Mutating a nanobody against an archaeal winged helix-turn-helix protein

The nanobody covers a mostly helical surface of its target, a winged helix-turn-helix protein from an uncultured archaeon. Leucines, isoleucines and phenylalanines form a hydrophobic patch there, accompanied by charged and polar side chains.

Target sequence: MVLDKRRDKLEIIKSILSICKNDDATKTRIVYRANLNFKTAGIYLDWLINKGLIAKDENHFKLTTKGIELLSNLQDISPLFSEVF

Starting nanobody: EVQLVESGGGVVQPGGSLRLSCAASGFTVSDANMSWVRQAPGKGPEWVSWIFARVDITFYADSVKGRFTISRDNSKNTLYLQMNSLRPEDTALYYCATDSTERGRVISSSQGTLVTVSS

Co-folded model of the target and the binder:
């Protein structure tokens, strides 16, 4: 749990959503600001679009209402498992 | 006032299925971030699945993805974990957990429910 790489996925999702909320977010800007590569960023962006959390408008990504809600929830979570135990 | 009561654990053969329940009181399940956490004998806790407040977005550990499904029933104020294709490594004490109004803290109020997968 504490050493599980899967927690990094939530941090990456949170970062991407934050970038899309605050800025005019292109794929290149997301890659740079979230410290990702283009392949990894593409996987997350496709997943986020499929879940209805972001929408693509030409070359830019914007939060949906659902995306704003998820970002709020992720901002409220701290180190989850260390707090439980 | 917050209480979480897990049930549904038991002994099952590999390849079997179990459905865990987590009955909540003192808060509305759909208004909280909820998760399932497991702790195998002699190991640290491992989160298994999440479902987020007010949206039906779920997340799973890679070790259970495709086999486990988290869900909730708002009319019963209950969280579920459907576990299919169970493996010996899924043997663990399973807890549900929630965040609280005290931001940044996940609270479990019970001793969990034991799942044993053995032939």

All structures and outcomes described here are computed predictions of the interface, and none is a measurement. Numbering runs sequentially along each chain rather than by an antibody scheme, and residues belong to the binder unless assigned to the target. Each mutant is made from, and compared with, the best design so far, called the baseline.

(1) The first mutant combines V55M and R105G. V55 rests against target K66 and E69, while R105 only grazes target S78. After these mutations, the binder is predicted to hold the target more tightly, and both enter the baseline. The binder shifts, M55 meets target K66 and L70, and W50 gains target I77. Either mutation could be responsible.

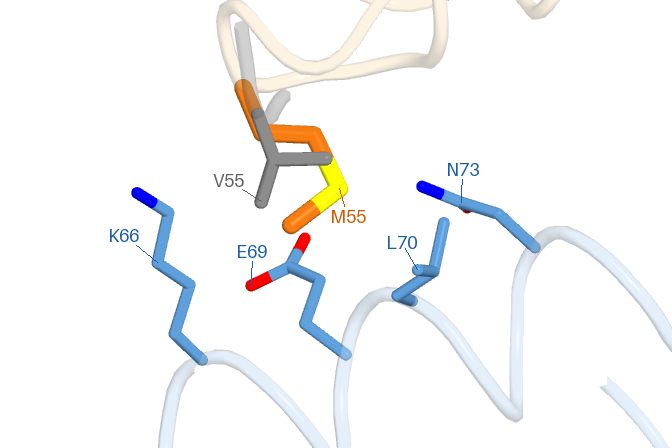
V55M beside target K66, E69, L70 and N73, with the old side chain gray, the new one orange and target residues blue. Throughout, dashed lines are the polar contacts of just the one model drawn; some don't hold up in repeat predictions, and the text doesn't count them.

(2) This mutant carries D99F, V106T and I107F. D99 touches target I77 and lies near the like-charged target D76; I107 contacts target L80, which V106 only brushes. Predicted binding improves, and all three mutations are kept. F99 spreads over target D76, I77, P79 and L80, F107 stays on target L80, and T106 makes no lasting contact. Replacing charge repulsion with hydrophobic contact plausibly helps, though no mutation is isolated here.

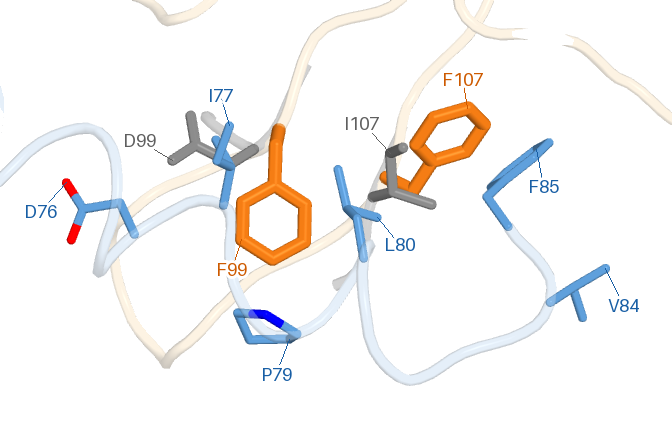
D99F and I107F with target D76, I77, P79, L80, V84 and F85.

(3) A53L, D56N and I57W are made together. The A53 backbone hydrogen-bonds to target N73, D56 has no stable partner, and I57 lies against target K51, K66 and L70. The set is a heavy loser for predicted binding and is discarded. The binder can no longer be placed reliably, so there are no new contacts to interpret. Crowding by leucine or tryptophan is one possible cause.

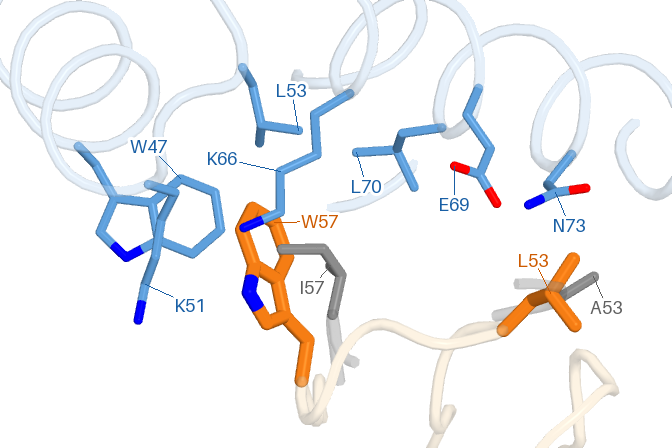
I57W and A53L with target W47, K51, L53, K66, E69, L70 and N73.

(4) I57V is paired with F99D. I57 touches target K51, K66 and L70, and F99 covers target D76, I77, P79 and L80. Think of the pair as a predicted downgrade to binding; the baseline stands. V57 retains only target L70 and D99 only target I77, while binder W47, W50 and F107 move from target L80 to F81. Reduced packing may explain the loss, but neither mutation can be blamed alone.

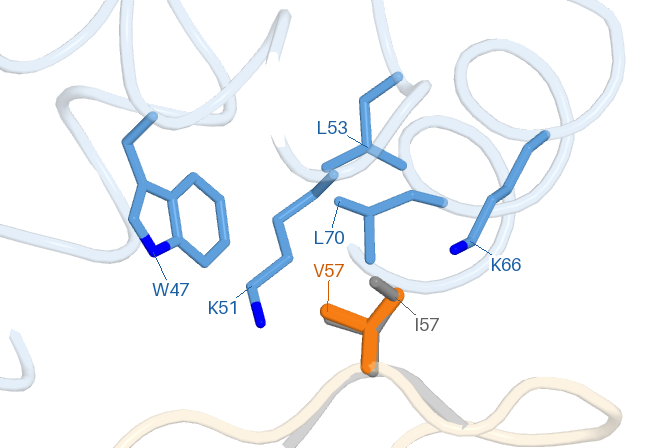
I57V with target W47, K51, L53, K66 and L70.

(5) F99L replaces the ring that lies across target D76, I77, P79 and L80. In modelled binding the mutant roughly matches the baseline, which is retained. L99 keeps all those partners except the proline, suggesting that an aliphatic side chain serves here about as well as an aromatic one.

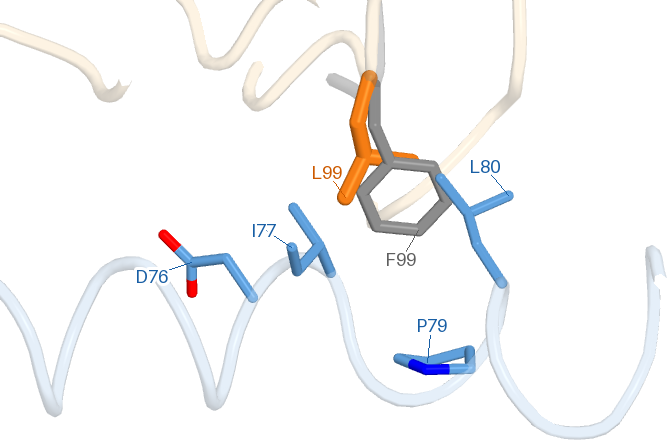
F99L with target D76, I77, P79 and L80.

(6) R54G changes an arginine that forms a salt bridge with target E69. The mutant's affinity is estimated to be lower than the baseline's, so R54 stays. Glycine scarcely reaches the glutamate. Loss of the charge pair is the likely cause, perhaps along with a more flexible loop.

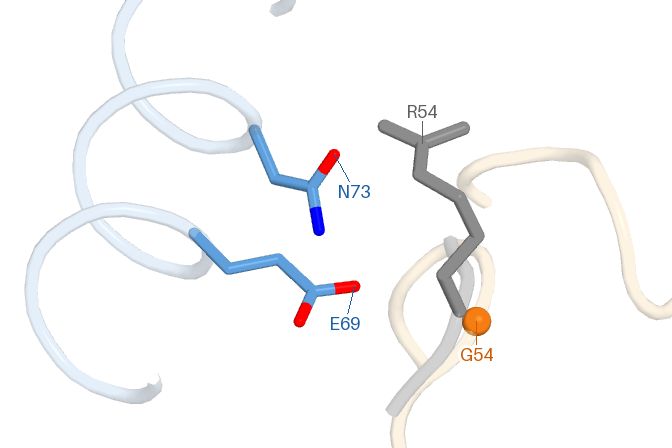
R54G with target E69 and N73.

(7) N33S alters a residue nestled against target N73 and I77. After this mutation, the binder is expected to hold the target more loosely, and N33 is retained. Serine hydrogen-bonds to target N73 but gives up target I77, and W50 loses target L80. The new bond apparently does not repay the lost packing.

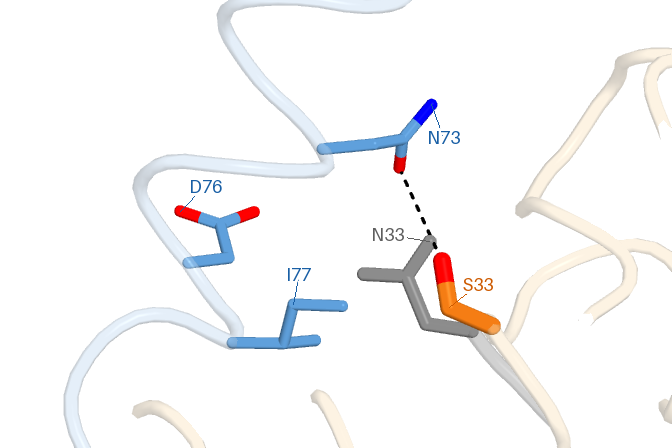
N33S with target N73, D76 and I77.

(8) F99D is combined with T101G. F99 covers target D76, I77, P79 and L80, and T101 also touches target D76. Predicted binding is essentially unchanged, and the baseline stays. Neither new residue holds a steady contact, but R103 forms a salt bridge with target D76. That charge pair may compensate for the missing ring.

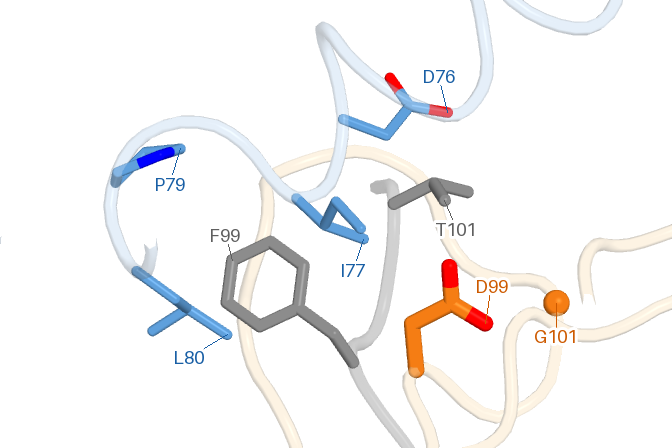
F99D and T101G with target D76, I77, P79 and L80.

(9) T101G alone replaces the threonine resting on target D76. It counts as neutral for predicted binding and is not adopted. G101 only brushes that aspartate and F99 loses contact with it, while D56 gains a salt bridge to target K66. The threonine side chain appears dispensable.

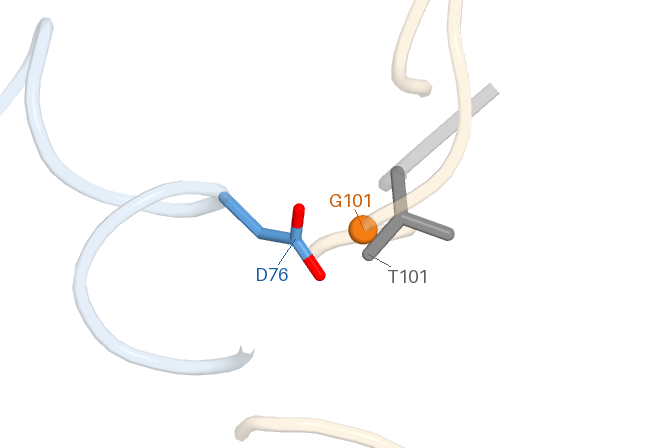
T101G with target D76.

(10) M55V restores the starting residue where methionine touches target K66, E69 and L70. Think of it as a neutral mutation for computed binding; M55 remains. Valine loses target L70, while D56 pairs with target K66. Methionine thus seems to offer little in this background, so the gain in mutant 1 may have come from R105G or depended on the earlier sequence.

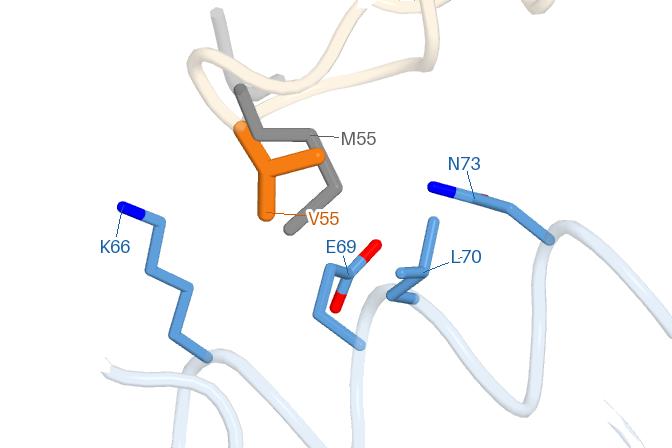
M55V with target K66, E69, L70 and N73.

(11) A53V changes the alanine whose backbone hydrogen-bonds to target N73. In predicted binding the mutant underperforms the baseline by a wide margin and is dropped. The hydrogen bond disappears, V53 merely grazes target E69 and N73, and I57 loses target L70. A branched side chain probably keeps the backbone from approaching closely, which would also fit the result with A53L in mutant 3.

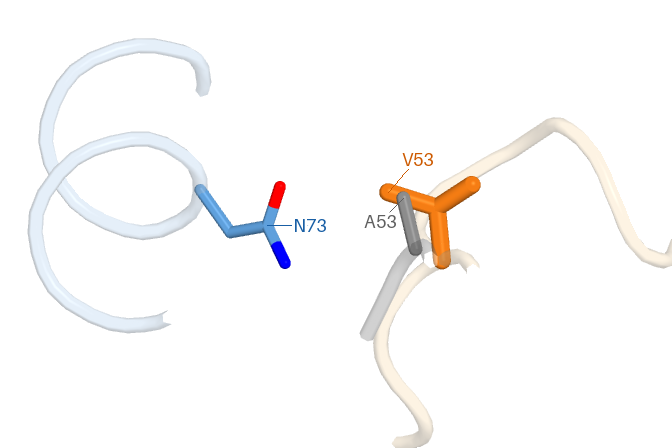
A53V with target N73.

(12) M55F is paired with F107L. M55 contacts target K66, E69 and L70, and F107 contacts target L80. Affinity is estimated to be lower than the baseline's, and neither mutation is kept. F55 adds target N73 and L107 adds target V84 and F85, but the binder shifts and its W47 leaves target L80 and F85. The local gains may come at the expense of the overall fit.

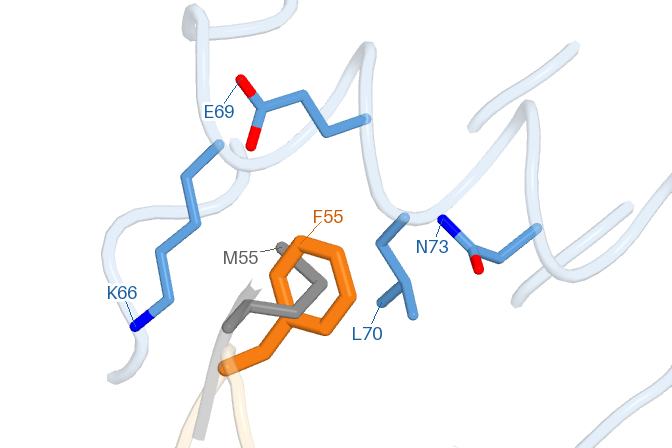
M55F with target K66, E69, L70 and N73.

(13) N33D accompanies F99W. N33 sits against target N73 and I77, and F99 against target D76, I77, P79 and L80. After these mutations, the binder is predicted to hold on far more loosely, so the baseline stands. D33 hardly reaches the former partners, and W99 keeps only target I77 and L80. A new negative charge beside hydrophobic surface, an oversized ring, or both could be responsible.

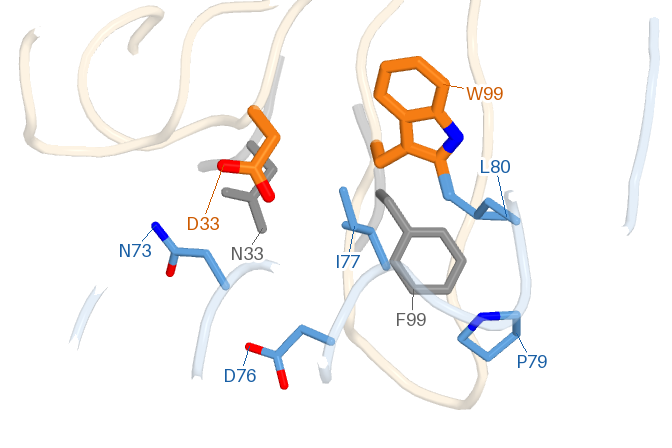
F99W and N33D with target N73, D76, I77, P79 and L80.

(14) F59M replaces a ring lying against target L10, I13 and W47. Computed binding improves, and M59 joins the baseline. Methionine keeps the same partners, while the neighboring Y60 gains a backbone hydrogen bond to target K9. That bond also appears in mutants 5 and 7 without an overall gain, so a better fit of the flexible side chain may matter as well.

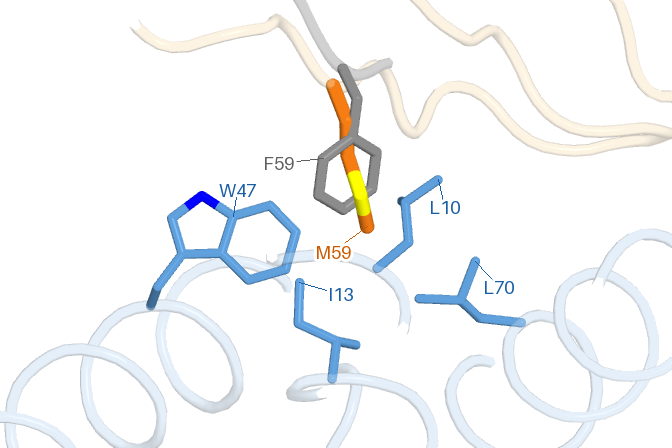
F59M with target L10, I13, W47 and L70.

(15) I57V is made alone, where isoleucine now touches target K51, L53, K66 and L70. It is a winner for predicted binding and is carried forward. V57 trades those partners for target W47, R54 gains a hydrogen bond to target N73, and F99 reaches target F85. The smaller residue may let the interface settle differently. Mutant 4 contains the same mutation but also carries F99D and lacks F59M, so context probably accounts for the opposite outcomes.

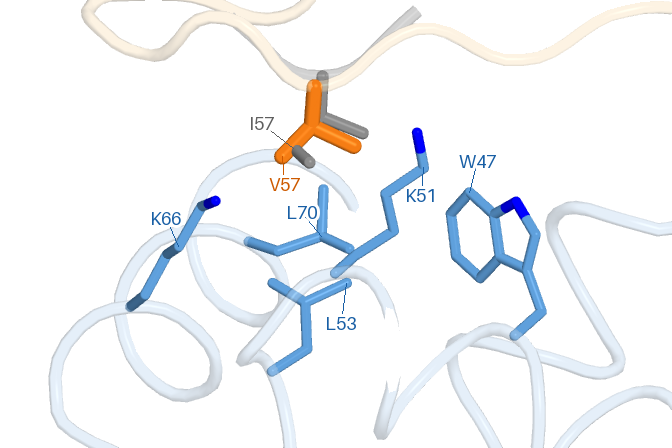
I57V with target W47, K51, L53, K66 and L70.

(16) S100G changes a serine in light contact with target L80. Think of it as a large predicted downgrade to binding; S100 stays. Glycine has no stable partner, binder W47 loses its packing against target D8 and K9, and R54 loses its hydrogen bond to target N73. The serine's own contact does not explain so large an effect, though it may help hold its loop in shape.

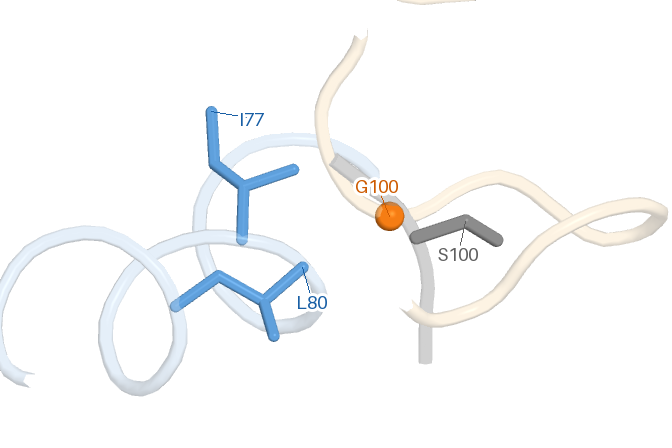
S100G with target I77 and L80.

The best design overall is mutant 15, which carries V55M, I57V, F59M, D99F, R105G, V106T and I107F. It is predicted to bind far better than the starting nanobody, and its interface is modelled with confidence.

Final nanobody: EVQLVESGGGVVQPGGSLRLSCAASGFTVSDANMSWVRQAPGKGPEWVSWIFARMDVTMYADSVKGRFTISRDNSKNTLYLQMNSLRPEDTALYYCATFSTERGGTFSSSQGTLVTVSS

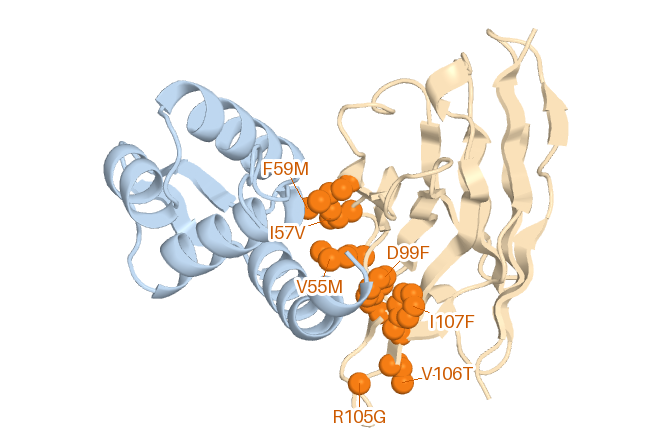
The final complex, with the target pale blue, the binder pale orange and side chains that differ from the start shown as orange spheres.

For this target, the predictions favor broad hydrophobic coverage supported by a few polar contacts. Binder W47, W50 and F52, none of which is mutated here, together cover target L10, L70, L74, I77, F81 and F85. Beside them, moderate size is favored: methionine at 59 against target L10, I13 and W47 and, in that background, valine at 57. Position 99 accepts phenylalanine or leucine against target I77, and position 55 accepts methionine or valine.

Around target E69 and N73, the predictions favor arginine at 54 for its salt bridge, a small alanine at 53 for its backbone hydrogen bond, and asparagine at 33 for its packing. They argue against larger residues at 53, serine at 33, and glycine at 54 or 100. Tryptophan at 57 or 99, phenylalanine at 55 and aspartate at 33 also warrant caution, although each is seen only in combination with other mutations.